# A minibinder interface with a YugN-like family protein

The target is a YugN-like family protein from unclassified Rothia.

Target sequence: MAQDTGIKEVSYALAREFGWELEYNGGLELDGEFLDDADLSRTFRVGGRAHRYVLNLSFDDTTAYGYTLLEEPESPNPVPAAFGGELFVPASGTTITEKYYFTSPEDMVAEARTALTALLKKVS

Starting binder sequence: SEELRALLFKIVMFYLEFKKLVPKSSVDILLRDLKLYIEEFDKAKTDDEKRKVVDRLKDFMKLVLGVEIDPSISDDDVRDVIQRFVNFIEKNQ

Predicted complex (target, then binder):
């Protein structure tokens, strides 16, 4: 059991509370330090179409870095690459709400819960 | 330096979402273009040339990853953060 369990355990609890699927990805290396990433997702039918929403929580061993709530696009948009060719980017308007840099994991999760609650009022 | 670490982390968070939503070939092109921007910056002979490279790099970061880079961050610091981001991409491929 790692002491980063504050965010990991809370992300599991959020997923259970809201009935969302959870994917946890640990061990990404950034500048010799490691960070973890948790994605909660769920699909809703809105106007007869399926829409997938994702809540991402990110943190390292000392900091709750932030959350992003987004709608997964059906397809990304092609744009010109800077040095020739073409690459795809996510569709405009994908991000619903986000905030970075919290003093505690609890504060990050509380705000993420508020964002999830607001989303559920719109899609349910 | 705390500001630069915060910027790097934000870029990484946006990249991890980008990577999940686009074809792998777009990730390869992102990496290629970032490296070419760094090369252009390093070849620039004047501060004005460096500023122009960084302005284009900032536009690219906003277009592709949706990340806005605070104007208060110096051109050299932007280059260094992008190099650290390139290193992250290569390390975690």
């Amino acid at each position: 059991m790692a002491q980063d369990t504050g965010i990991k355990e809370v992300s599991y609890a959020l997923a259970r509370e809201f009935g969302w699927e959870l994917e946890y990805n640990g061990g990404l290396e950034l500048d010799g330090e490691f960070l973890d990433d948790a994605d909660l997702s769920r699909t809703f039918r809105v106007g007869g179409r399926a829409h997938r929403y994702v809540l991402n929580l990110s943190f390292d061993d000392t900091t709750a870095y932030g959350y992003t709530l987004l709608e997964e696009p059906e397809s990304p948009n092609p744009v010109p690459a800077a040095f020739g060719g073409e690459l795809f980017v996510p569709a405009s308007g994908t991000t619903i709400t986000e905030k970075y840099y919290f003093t505690s994991p609890e504060d990050m999760v509380a705000e993420a819960r508020t964002a999830l609650t607001a989303l559920l009022k719109k899609v349910s | 330096s705390e500001e630069l670490r915060a910027l790097l982390f934000k870029i990484v968070m946006f990249y991890l979402e980008f990577k999940k939503l686009v074809p792998k070939s777009s990730v390869d092109i992102l990496l290629r273009d970032l490296k070419l921007y760094i090369e252009e910056f390093d070849k620039a002979k004047t501060d004005d040339e460096k500023r122009k490279v960084v302005d284009r790099l900032k536009d690219f970061m906003k277009l592709v990853l949706g990340v806005e880079i605070d104007p208060s961050i110096s051109d050299d610091d932007v280059r260094d953060v992008i190099q650290r981001f390139v290193n992250f991409i290569e390390k975690n491929q």

All structures and outcomes here are model predictions, and none has been checked by experiment.

## Around the target's Ala82–Pro90 stretch

The binder is altered by I29K and L30W, and its predicted grip on the target is greatly loosened relative to the starting design, which remains the running best. In the binder's helix 2, Ile29 rests against target Leu87, while Leu30 only grazes it. The variant cannot be placed reliably on the target, so its contacts are unknown. A charge beside a nonpolar patch could be responsible, as could a bulky ring with too little room.

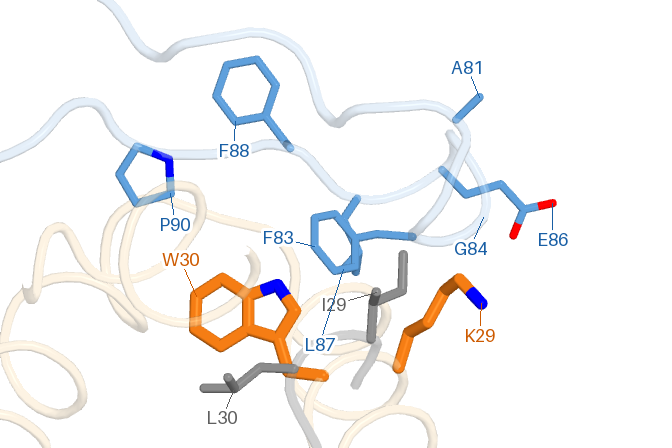
The sites of I29K and L30W near target Phe83, Glu86 and Leu87, with old side chains in gray, new ones in orange and target residues in blue. Only one of the repeated predictions is pictured each time, with dashes for its possible hydrogen bonds; the description keeps to bonds found in a majority of the models.

For L16F with F60V, the model reports impaired binding. Binder Phe16 meets target Leu28 just as the leucine does, but the smaller Val60 in helix 3 gives up the phenylalanine's contact with target Ala82. Binder Asp33 also stops resting against that alanine. Thinner packing around Ala82 is a plausible cause, though the mutations are not separated.

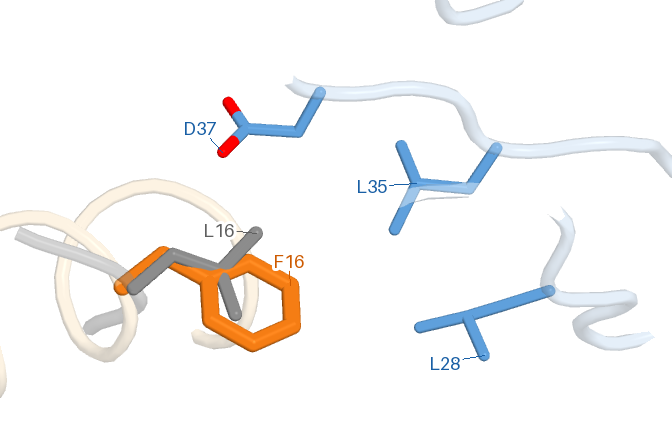
L16F beside target Leu28, Leu35 and Asp37.

Once F18Y and R32M are made, the binder is expected to hold the target far more loosely than the running best does. Binder Phe18 lies against target Val89 and Pro90; tyrosine keeps Pro90 and hydrogen-bonds to the backbone of target Phe88, but loses Val89. Binder Met32 cannot make the arginine's hydrogen bonds to the backbone of target Phe83 and Gly84, and binder Met13 leaves target Tyr100. The added hydroxyl may shift a ring that is better off in nonpolar packing.

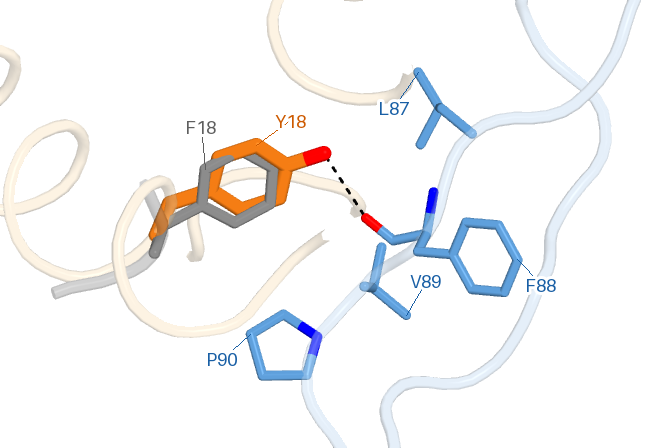
F18Y beside target Phe88, Val89 and Pro90.

Introducing A6F and S26F sharply weakens the modelled grip. Binder Phe6 touches target Thr63 and Tyr100, replacing the alanine's backbone hydrogen bond to target Tyr101. Binder Ser26 sits against target Leu87 and hydrogen-bonds to the backbone of target Phe88, whereas phenylalanine only skims that area. The site probably suits a small side chain that can bring a hydroxyl up to the target's backbone.

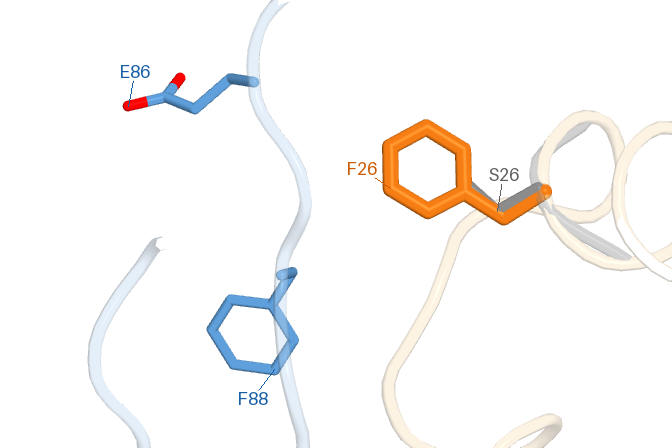
S26F near target Glu86 and Phe88, with the old binder laid onto the new pose.

The prediction for V22Y with S26W is severely impaired binding. Binder Val22, in the loop after helix 1, nestles among target Phe88, Val89 and Pro90, next to the backbone that Ser26 bonds to. No dependable placement emerges for the variant. Large aromatic rings may simply not fit where the chains approach so closely.

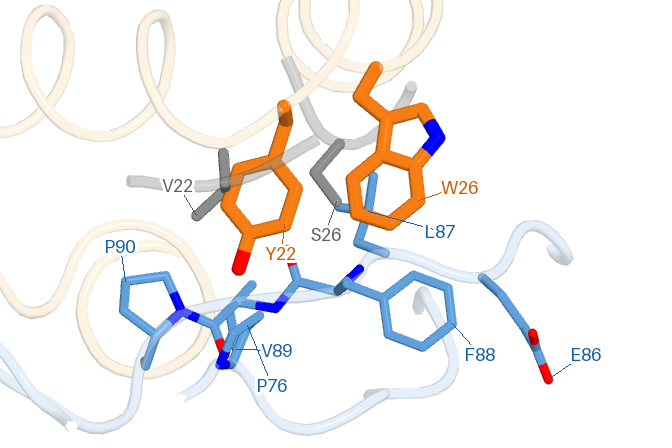
The sites of V22Y and S26W near target Leu87, Phe88, Val89 and Pro90.

With V22N and R84E in place, the binder is predicted to grip much more loosely than the running best, and again its position on the target is uncertain. Asparagine brings a polar amide to the nonpolar site of binder Val22. In helix 4, glutamate replaces the arginine that forms a salt bridge with target Asp31, potentially turning attraction into repulsion. Either could account for the loss.

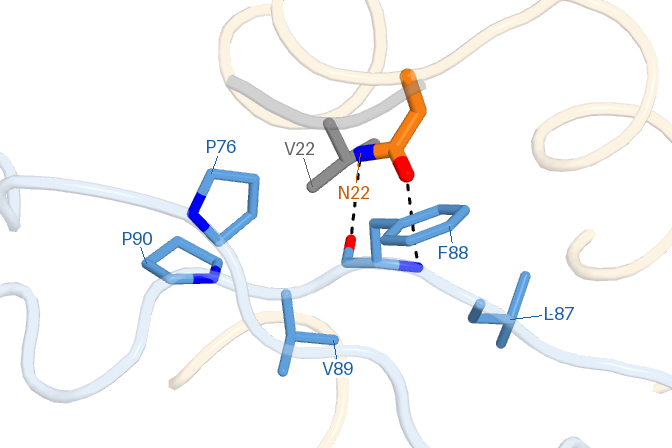
The site of V22N near target Phe88, Val89 and Pro90.

## Across the target's strands

The mutations K10F and E17R tighten the predicted grip, and both are carried forward in a new running best. Binder Lys10 hardly reaches target Tyr101, while Phe10 lies against both Tyr100 and Tyr101. Binder Glu17 touches target Asn56 and Leu70 but sits near the like charge of Asp39; arginine keeps Leu70 and hydrogen-bonds to target Thr95. Added aromatic packing and relief of charge repulsion may both contribute.

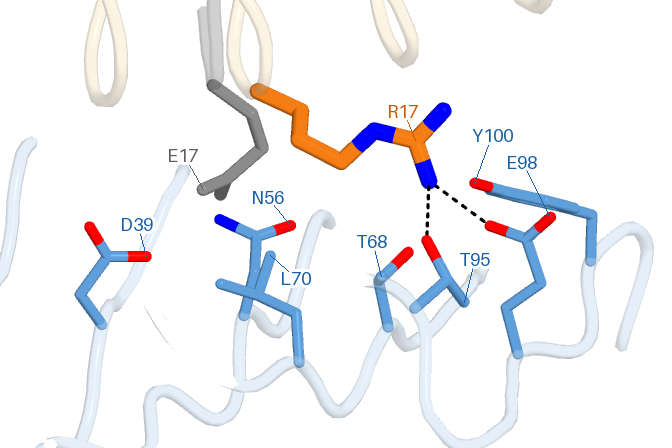
E17R among target Asp39, Leu70, Thr95 and Glu98.

Modelling V64I with N92Y gives poorer binding than the new running best. Binder Ile64 retains the valine's contacts with target Leu87 and Val89. Binder Tyr92, like the asparagine, touches target Leu28 and hydrogen-bonds to the backbone of Glu29. These contacts do not explain the decline, although farther away binder Arg5 loses a salt bridge with target Asp60, and binder Phe10 parts from target Tyr100.

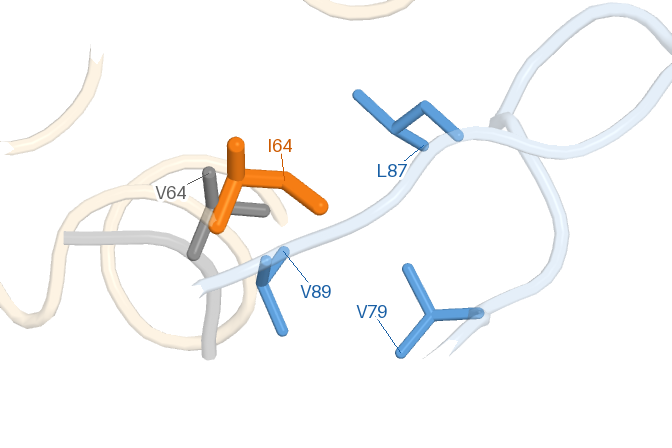
V64I beside target Val79, Leu87 and Val89.

After R17E and I29K, the expected hold is far looser than that of the running best. Returning binder position 17 to glutamate removes the hydrogen bond to target Thr95 and most of the contact with Leu70. Binder Lys29 still reaches target Leu87 and adds contact with Glu86, including a hydrogen bond to its backbone. An acid near target Asp39 and Glu98 is probably unfavorable, but I29K has now appeared in two large losses and may share the blame.

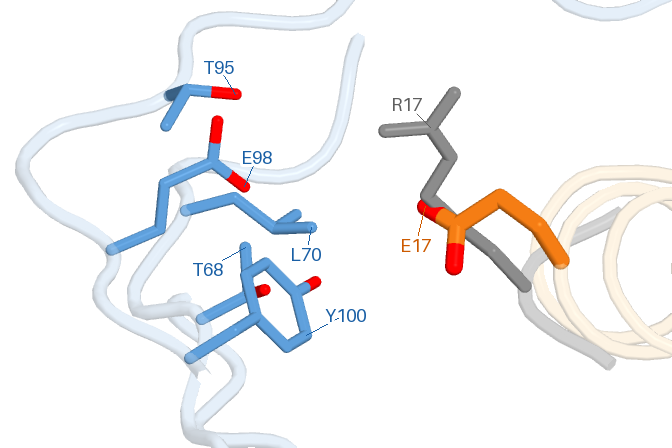
R17E near target Leu70, Thr95 and Glu98.

## Around target Phe83, Pro90 and Asp31

Altering the binder by Y37F and R84K leaves its computed grip about as it was, and neither mutation is kept. Binder Phe37 covers target Ala82 and Phe83 as the tyrosine does, suggesting that the hydroxyl is dispensable. Binder Lys84 preserves the salt bridge with target Asp31, so either positive side chain seems to serve.

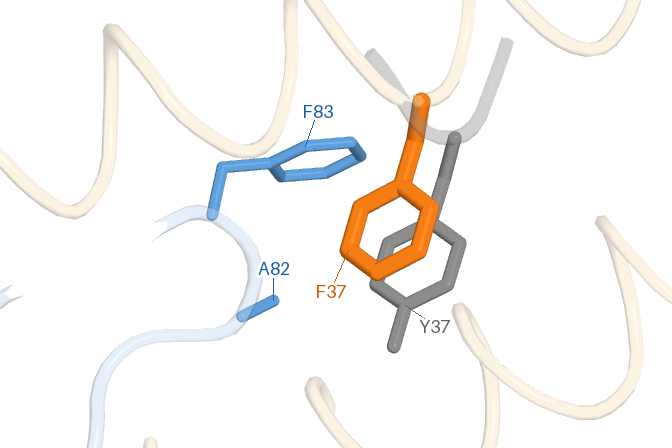
Y37F beside target Ala82 and Phe83.

For V22I with F88L, the model indicates weaker binding. Binder Ile22 keeps target Phe88 and Val89 but trades Pro90 for Pro76. The binder's own Phe88, in helix 4, spans target Leu28, Glu29 and Leu30, whereas leucine reaches only Leu30. Both mutations preserve nonpolar character, so shape and reach appear to matter at one or both sites.

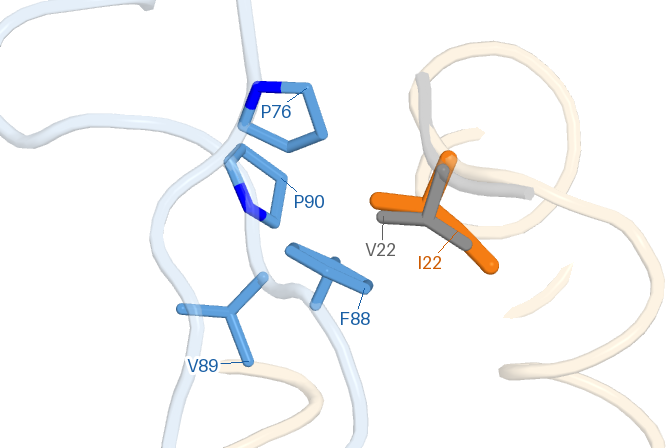
V22I among target Pro76, Phe88, Val89 and Pro90.

Once A6P and L21Y are made, the binder is predicted to grip more tightly than the running best, and this variant takes its place. Binder Pro6 settles against target Tyr101, which the alanine by now only brushes. At the end of helix 1, Tyr21 keeps the leucine's contacts with target Glu72, Pro73 and Pro90, though not Leu70. Aromatic rings often stack well on prolines, which may help here, but the gain belongs to the pair.

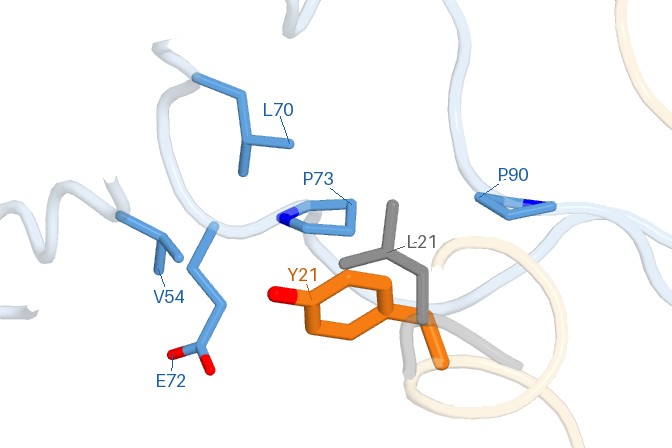
L21Y beside target Glu72, Pro73 and Pro90.

Making R32S and R84K leaves the modelled grip essentially unchanged, so the running best stands. Binder Lys84 again pairs with target Asp31, while Ser32 loses the arginine's hydrogen bonds to the backbone of target Phe83 and Gly84. Those bonds therefore look expendable. This casts suspicion on F18Y in the earlier variant with R32M, although methionine could carry a cost of its own.

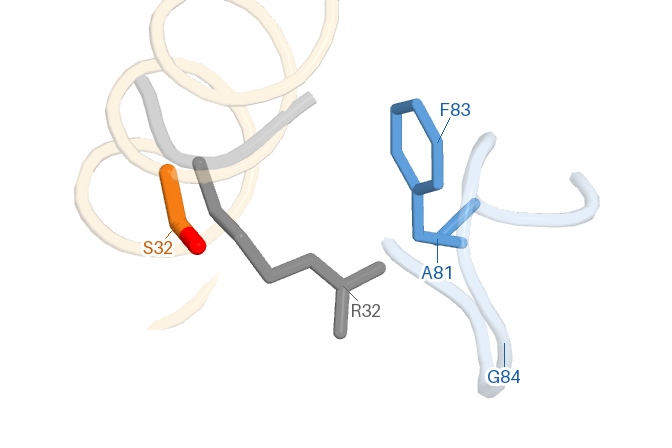
R32S near target Ala81, Phe83 and Gly84.

## Along helix 1 and its neighboring helices

The model's result for P6K with F9I is improved binding, and both mutations join the running best. Binder Lys6 keeps the contact with target Tyr101 and adds a hydrogen bond to it through the binder's backbone. Binder Phe9 touches target Leu35, Ser58, Phe59, Asp60 and Ala64; the smaller isoleucine instead rests on target Tyr65, which binder Met13 now reaches too. Helix 1 may seat better this way, even though position 9 touches less of the target.

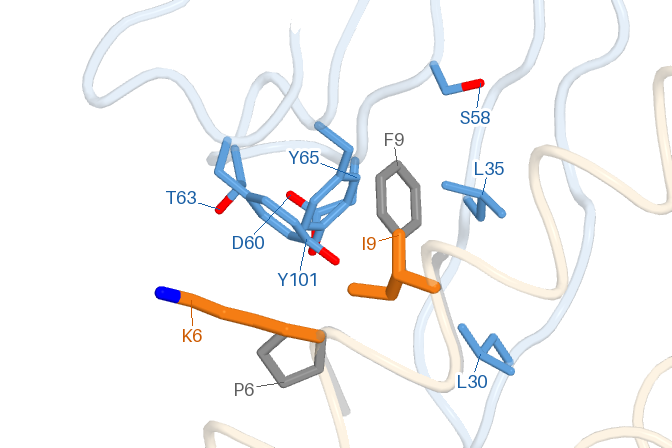
F9I and P6K with target Leu35, Asp60, Tyr65 and Tyr101.

With L16A and E40K, the binder is expected to hold on more loosely than the running best. Binder Leu16 lies against target Leu28 and Asp37, while alanine scarcely reaches Leu28. Binder Lys40 touches target Phe83 as the glutamate does, and elsewhere binder Lys6 loses its hold on target Tyr101. A gap left at position 16 is the more evident explanation, though the charge reversal cannot be excluded.

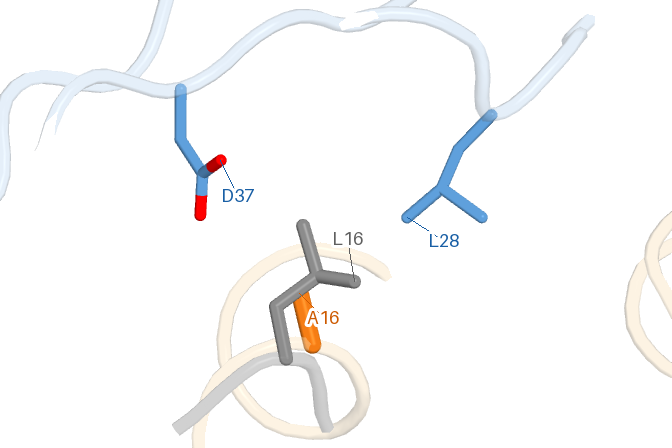
L16A beside target Leu28 and Asp37.

Changing the binder by Y21D and D33M greatly slackens its predicted grip. Binder Asp21 retains only Pro90 of the tyrosine's target partners, and places a negative charge near target Glu72. Binder Met33 stays against target Phe83 but loses the aspartate's packing with Ala82 and its hydrogen bond to that residue's backbone. Binder Ile9 and Met13 also leave target Tyr65, suggesting that the disturbance runs along helix 1.

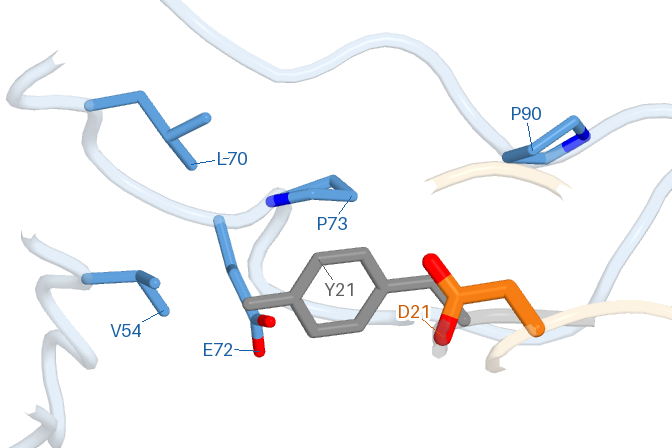
Y21D near target Glu72, Pro73 and Pro90.

Computed binding for F14L with F88E is much weaker than for the running best. Binder Phe14 leans on target Tyr100, which leucine only just reaches. Binder Glu88 keeps target Leu30 but loses Leu28 and Glu29, and brings an acid toward target Glu29 and Asp31. Lost aromatic surface and charge repulsion are both plausible causes.

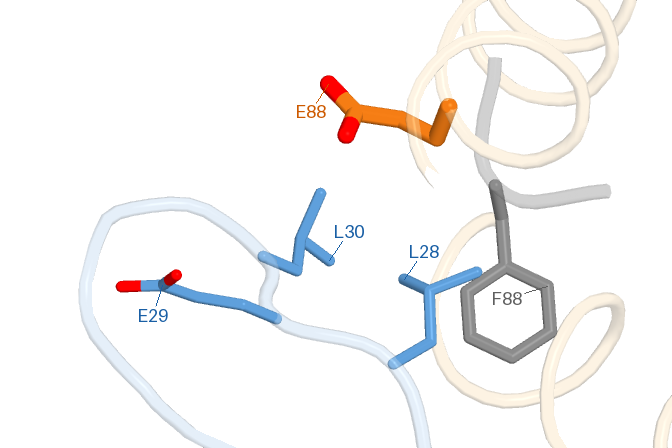
F88E in the binder beside target Leu28, Glu29 and Leu30.

## The whole interface

The best design overall carries A6K (reached by way of proline), F9I, K10F, E17R and L21Y. It is predicted to bind far better than the starting design, and its interface is modelled with confidence.

Final binder sequence: SEELRKLLIFIVMFYLRFKKYVPKSSVDILLRDLKLYIEEFDKAKTDDEKRKVVDRLKDFMKLVLGVEIDPSISDDDVRDVIQRFVNFIEKNQ

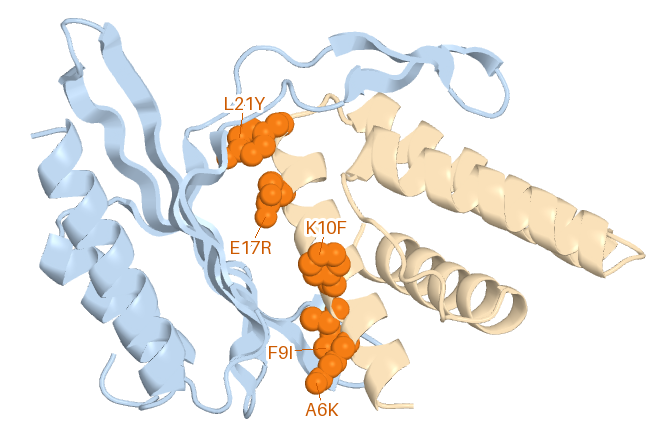
The final complex, with the target in pale blue, the binder in pale orange and the side chains that differ from the start as orange spheres.

The predictions favor a binder whose helix 1, home to every retained mutation, lays a largely nonpolar face across the target's strands. That means Ile9 and Met13 against target Tyr65, phenylalanines at 10 and 14 by target Tyr100, Lys6 against target Tyr101 and a leucine at 16 to reach target Leu28. Positive side chains suit the surrounding acids: in the final model, binder Arg5 pairs with target Glu33, binder Arg17 with target Glu98, and binder Lys20 with target Asp37 and Asp39.

Along target Leu87 to Pro90, the models prefer the close fit of binder Phe18, Tyr21, Val22, Ser26, Ile29 and Val64. Around target Ala82 they favor binder Asp33 and Phe60, with either tyrosine or phenylalanine at 37, while the arginine at 32 appears optional. Along target Leu28 to Asp31, they favor a phenylalanine at binder position 88 and an arginine or lysine at 84.

The binder changes to avoid are acids at 17, 21, 84 or 88, large rings at 22 or 26, added polarity at 18, 22 or 29, and smaller side chains at 14, 16 or 60. Because the mutations all come in pairs, each of these single-position preferences is an inference from the predictions.